Client: Which surface of the target, an MmcQ/YjbR family DNA-binding protein from Hyphomicrobiales, does my nanobody cover?

Target: MTPEDVRRIALELPAATEKSHFGKPDFRVRDRVFATLPEDGNAVVKLTRDQQEMMCAAEPAVFRPVDGGWGKQGWTLVMLAVADEKTLRSVLVTVWRNTAPATLRKAFDLAGGGNRIDVGQRN

Starting nanobody: QVQLVESGGGLVQPGGSLRLSCAASGFTFSDYDMGWFRQDPGKEREFVAALLWFGDDAAYADSVKGRFTISRDNAKNTLYLQMNNPKPEDTAVYYCARGTPGGFLYSPSTVAYWGQGTQVTVSS

This is the structural model for those sequences.
């Protein structure tokens, strides 16, 4: 996957917006960041500690905690070169859900949630 | 020209408090991670605390967590380190640091610009 794929998938999520800093986007819901694109061609996402431990254990080639104290807060590197679309969509939905207000999250879940990642609507 | 100027260092008693300031100029302050590092003589600089360019998310070294608080005032282009309950092992030169665009501060290799440093001495 690529940073452009992250941008496409993240902006499909309800109320998701992009803010750019010198061409380095971050993705927000209600002005709270859930994902960023550093210069290294990867993504960084904010998982809960439990989610981070589970995903890093299950897919250690894809997910790695950010170095220093940031990883201990759930900031997690996503190795885009080895991530497939299903995995990337799943983690982006997960971190959007962690960050979105309860009303948006409930509406998303009632409408089918992450299962609405519609392969047939993809160009 | 990027400038980072630390102030507020000095002598402090154990259990007291001290607030460091870093006045920033020459860049859009709110676009960058900002942080504090410290250095003992003869050792490498070590991470103390950092803030992301967004929100209130901060990271702390385990040795200062719960005692030090990093904050920023974007209107004044100023970074702060509130040092509560300092210990003799907190004695060091403290450096203000700016990261790269979109990068996370956690080690000296992640720092793009350094301040000149301010001495903090905690009496034993």
């Amino acid at each position: 996957m690529t940073p452009e794929d992250v941008r496409r998938i993240a902006l499909e999520l309800p109320a998701a917006t992009e803010k750019s800093h010198f061409g380095k986007p971050d993705f927000r819901v209600r002005d709270r960041v859930f994902a960023t694109l550093p210069e290294d061609g990867n993504a960084v996402v904010k998982l809960t500690r439990d989610q981070q431990e589970m995903m890093c254990a299950a897919e250690p080639a894809v997910f790695r905690p950010v170095d220093g104290g940031w990883g201990k807060q759930g900031w997690t590197l996503v190795m885009l070169a080895v991530a497939d679309e299903k995995t990337l969509r799943s983690v982006l939905v997960t971190v959007w859900r962690n960050t979105a207000p309860a009303t948006l999250r409930k509406a998303f879940d009632l409408a089918g949630g992450g299962n609405r990642i519609d392969v047939g609507q993809r160009n | 020209q990027v400038q980072l100027v630390e102030s507020g260092g000095g002598l402090v008693q154990p259990g007291g408090s001290l607030r460091l300031s870093c006045a920033a100029s020459g860049f859009t302050f709110s676009d960058y991670d900002m942080g504090w590092f410290r250095q003992d003589p003869g050792k490498e600089r070590e991470f103390v605390a950092a803030l992301l360019w967004f929100g209130d998310d901060a990271a702390y070294a385990d040795s200062v967590k719960g005692r030090f608080t990093i904050s920023r005032d974007n209107a004044k282009n100023t970074l702060y380190l509130q040092m509560n309950n300092p210990k003799p092992e907190d004695t060091a030169v403290y450096y203000c640091a700016r990261g790269t665009p979109g990068g996370f501060l956690y080690s000296p290799s992640t720092v793009a610009y350094w301040g000149q440093g301010t001495q903090v001495t905690v009496s034993s």

Consultant: It covers a patch of strands, adjoining loops and a short helix, where W70 and W75 lie among charged residues such as D26, K46 and D67. Every structure and outcome here is a computed prediction, not a measurement. Numbering runs sequentially along each chain, not by antibody convention.

Client: How does binding shift with L51->I/A58->I in the binder's CDR2?

Consultant: It is predicted to fall sharply. L51 only grazes target W70, while A58 hydrogen-bonds to target Q73 through its backbone. The variant has no reliable pose, and these contacts don't explain why.

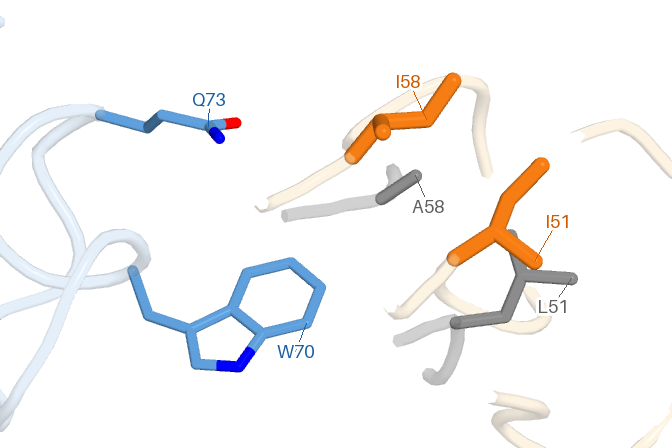
L51->I/A58->I near target W70 and Q73, with old side chains gray, new ones orange and target residues blue. These views use one predicted model apiece and draw its polar contacts as dashes; some don't hold up in repeat predictions, and the text doesn't count them.

Client: How would Y32->F/A59->L alter engagement?

Consultant: Predicted engagement strengthens, making this the template, the best design so far, on which the next step builds. Position 32 in CDR1 still rests on target F22, and 59 in CDR2 on target G69 and W70. Both become more hydrophobic, which may suit these nonpolar partners, but neither can be credited alone.

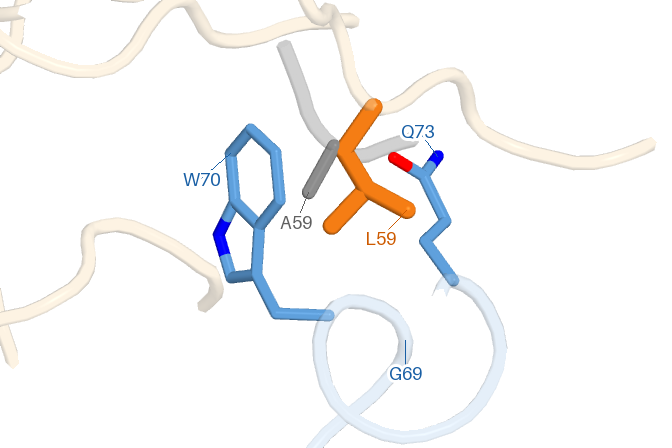
A59->L beside target G69, W70 and Q73.

Client: Does F104->S/Y106->R in CDR3 bring stronger binding?

Consultant: No, modelled binding is far weaker, with no dependable pose. F104 nestles against target V44, V66, W70 and W75, and Y106 against target D67, G68 and W70. Small, polar serine probably leaves that hydrophobic cluster unfilled, though arginine may also contribute.

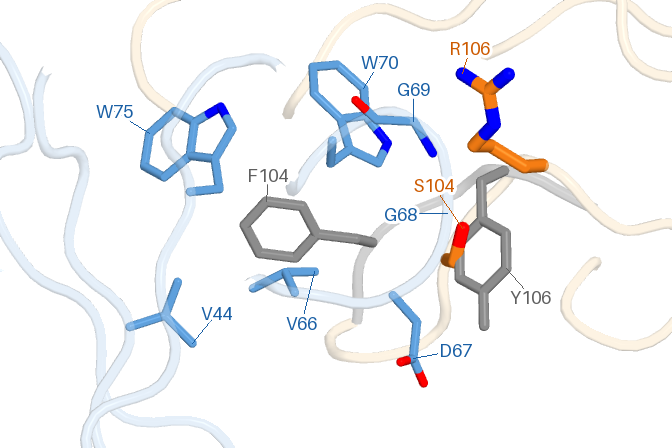
F104->S/Y106->R with target V44, V66, D67, W70 and W75.

Client: L51->Y/Y106->W: keep or toss?

Consultant: Toss; predicted binding worsens greatly. L51 has no lasting target contact, while Y106 lies against the target's D67 to W70 stretch. No convincing pose emerges. Larger rings might disturb the nanobody's fold at 51 or crowd the target at 106.

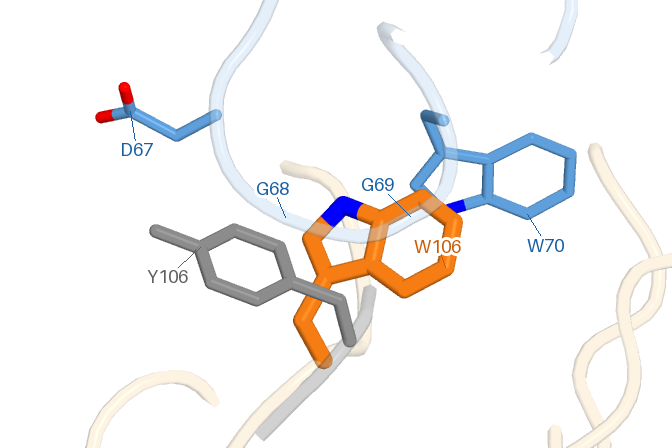
Y106->W beside target D67 through W70.

Client: Which way does G102->M/Y106->R move binding?

Consultant: Steeply downward in the prediction, without a settled pose. G102 in CDR3 merely brushes target H21, K24 and P38. Arginine might seem a partner for target D67, yet both variants carrying it fare badly. Each includes another change, so its role stays uncertain.

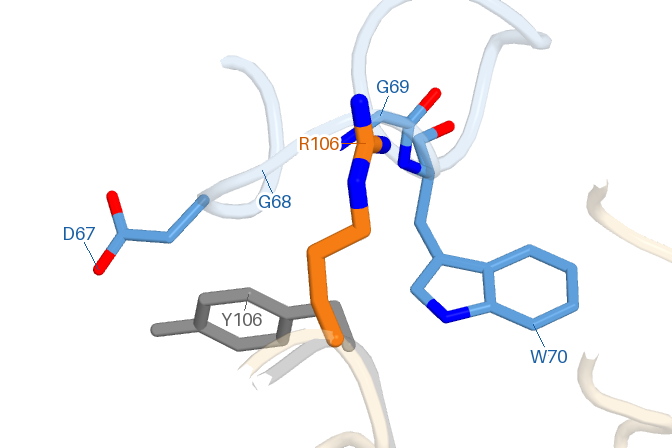
Y106->R beside target D67 through W70.

Client: What does Y106->Q do to engagement?

Consultant: It strengthens predicted engagement and becomes the template. Glutamine keeps tyrosine's packing on target G68 and W70 and adds hydrogen bonds to the backbone of target D67 and G69. Its flexible amide seems well matched to that exposed backbone. Binder W53 also gains packing on target D26.

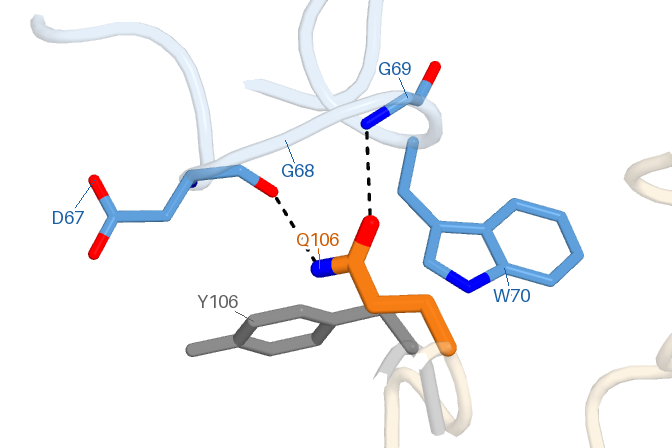
Y106->Q beside target D67 through W70.

Client: Does W53->L/D57->V in CDR2 bind more strongly?

Consultant: No, it is expected to bind much more weakly, and its placement is uncertain. W53 leans on target H21 and D26, while D57 forms a salt bridge with target K46 and a hydrogen bond with target W75. Leucine offers less surface and valine no charge, so either loss could matter.

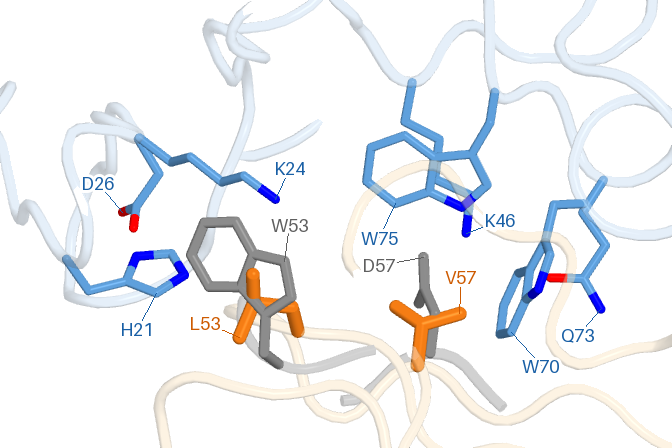
W53->L/D57->V with target H21, D26, K46 and W75.

Client: Keep or toss A50->L/L52->G in CDR2?

Consultant: Toss; computed binding drops heavily, leaving no trustworthy pose. A50 hardly reaches target W70, but L52 sits against both target W70 and W75. Glycine removes that hydrophobic side chain, and extra bulk at 50 apparently cannot compensate.

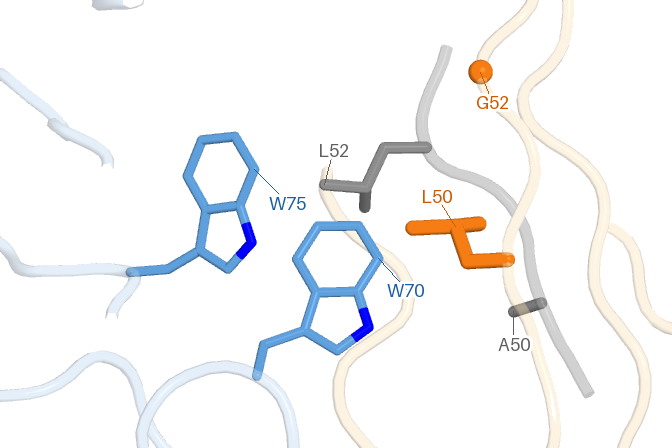
A50->L/L52->G beside target W70 and W75.

Client: Does binding shift with A58->S?

Consultant: Predicted binding barely moves, so the template keeps alanine. Both residues hydrogen-bond to target Q73 through their backbone, which probably makes these small side chains interchangeable.

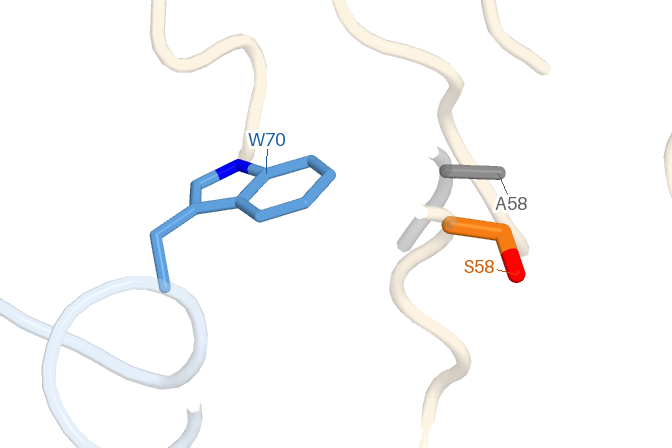
A58->S near target W70.

Client: How would W53->I/L59->Y affect engagement?

Consultant: Modelled engagement weakens greatly, with no reliable pose. Isoleucine replaces the broad ring lying on target H21 and D26, and tyrosine adds bulk where L59 meets target G69 and W70. Both variants lacking W53 fare badly, suggesting that it matters, though neither isolates it.

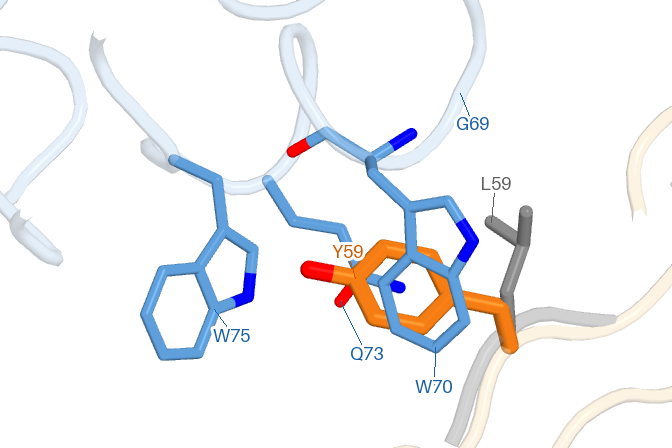
L59->Y with target G69, W70, Q73 and W75.

Client: Does D56->Y/G102->N give stronger binding?

Consultant: Yes, by prediction, and it becomes the template. D56 in CDR2 has no persistent contact, whereas tyrosine lies against target R32 and hydrogen-bonds to the backbone of target V33. N102, like glycine, only skims the target. Binder W53 gains hydrogen bonds to target H21 and D26, and binder D31 trades one with target H21 for one with target F22. Tyrosine's reach is the likelier cause, but the changes come together.

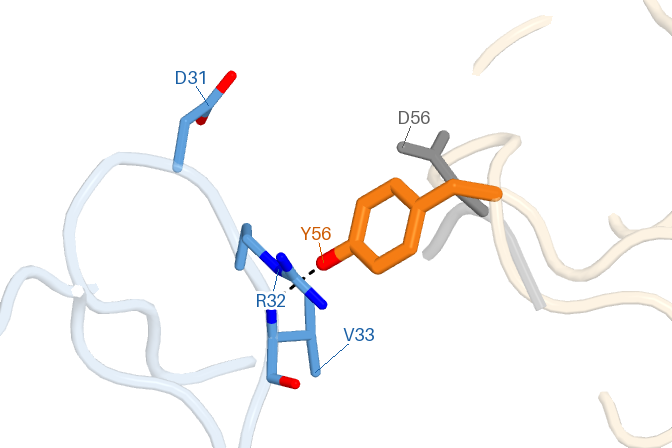
D56->Y beside target D31, R32 and V33.

Client: D57->L/L59->S: keep or toss?

Consultant: Toss; predicted binding is far worse, and the pose is unresolved. Leucine cannot form D57's salt bridge with target K46, and serine offers little to replace L59's packing on target G69, W70 and Q73. Either could be responsible.

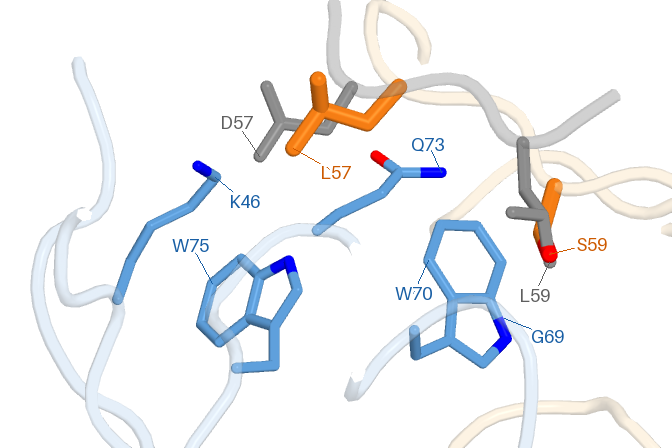
D57->L/L59->S with target K46, G69, W70 and Q73.

Client: How does binding shift with Q106->M?

Consultant: It is predicted to shift downward, so glutamine stays. Methionine still touches target G68 and W70 but loses the hydrogen bonds to the backbone of target D67 and G69, although binder N102 gains one to the backbone of target E39. Since the side chains are similar in size, the amide appears to be what counts.

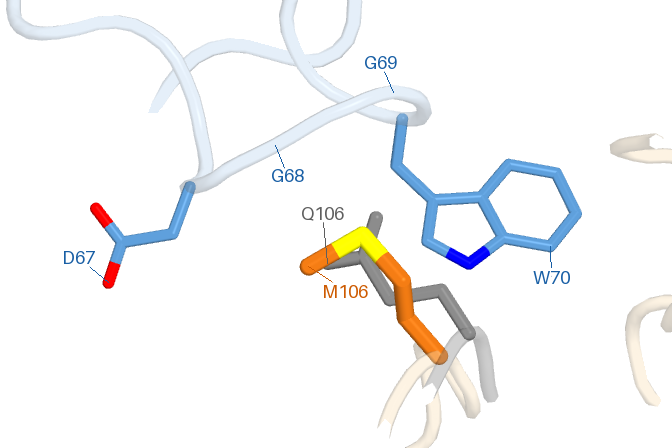
Q106->M beside target D67 through W70.

Client: How would F29->L/D57->E alter engagement?

Consultant: Computed engagement strengthens, and this becomes the template. Position 29 in CDR1 makes no regular target contact either way. E57 retains the salt bridge with target K46 and, perhaps through its extra length, also packs against and hydrogen-bonds to target W75. Binder P101 now meets target K24, while binder D31 loses contacts with target H21 and F22, and Q106 its bond to target D67. Glutamate plausibly helps, but an indirect effect from 29 remains possible.

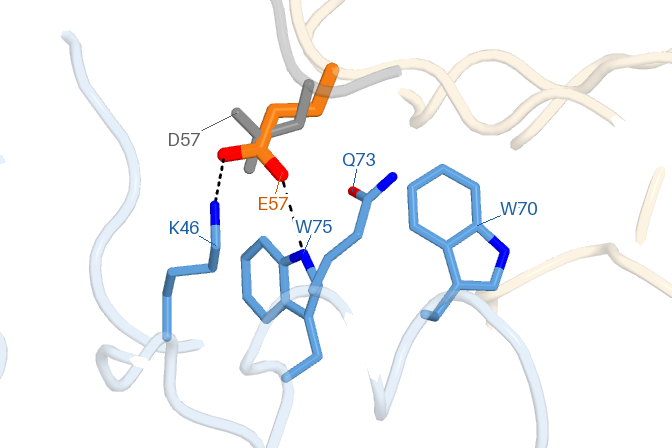
D57->E with target K46, W70, Q73 and W75.

Client: Does F54->K/L105->I bring stronger binding?

Consultant: No, expected binding is much weaker, with no dependable pose. F54 in CDR2 rests on target V33 and W75, nonpolar partners that probably suit lysine poorly. L105 in CDR3 hydrogen-bonds to target W70 through its backbone, which isoleucine's branching might disturb.

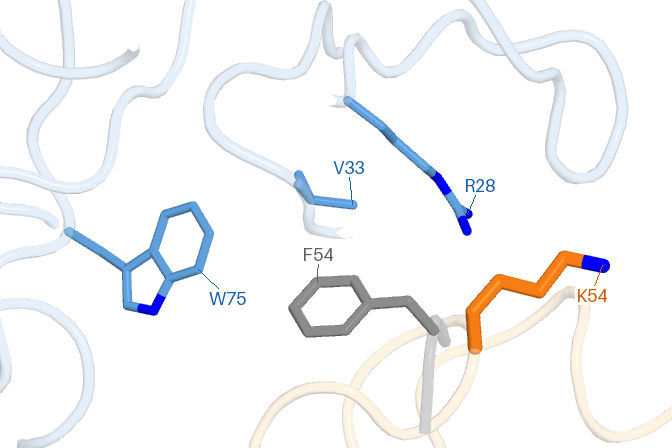
F54->K with target R28, V33 and W75.

Client: Where does that leave the design?

Consultant: The best carries F29->L/Y32->F/D56->Y/D57->E/A59->L/G102->N/Y106->Q. It is predicted to bind far better than the starting nanobody, with a confidently modelled interface.

Final nanobody: QVQLVESGGGLVQPGGSLRLSCAASGFTLSDFDMGWFRQDPGKEREFVAALLWFGYEALYADSVKGRFTISRDNAKNTLYLQMNNPKPEDTAVYYCARGTPNGFLQSPSTVAYWGQGTQVTVSS

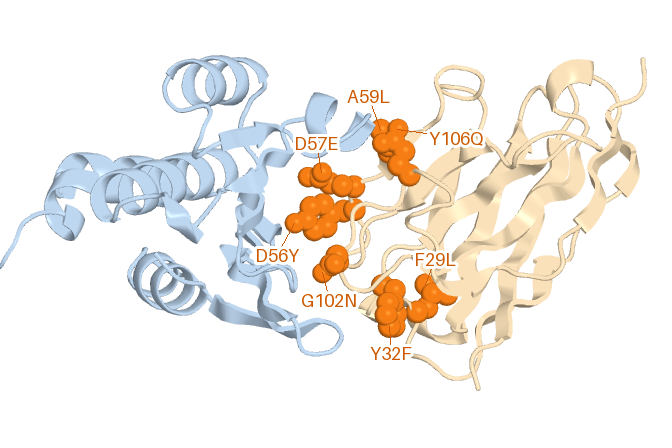
The final complex, with the target pale blue, the binder pale orange and side chains that differ from the start as orange spheres.

Client: What does this target want from a binder?

Consultant: The predictions favor hydrophobic side chains around target W70 and W75, supplied by binder L52, F54, L59 and F104. They favor aromatics farther out: binder F32 on target F22, W53 on target H21 and D26, and Y56 on target R32. Position 57 appears to need an acid facing target K46, and 106 an amide that reaches the target's backbone at G69. Binder 58 and 105 contribute backbone hydrogen bonds, and 58 accepts alanine or serine.

The predictions argue against methionine at 106. They also disfavor shrinking 52, 53 or 104, removing the charge at 57, adding one at 54, or placing arginine or tryptophan at 106, though those warnings all rest on paired changes.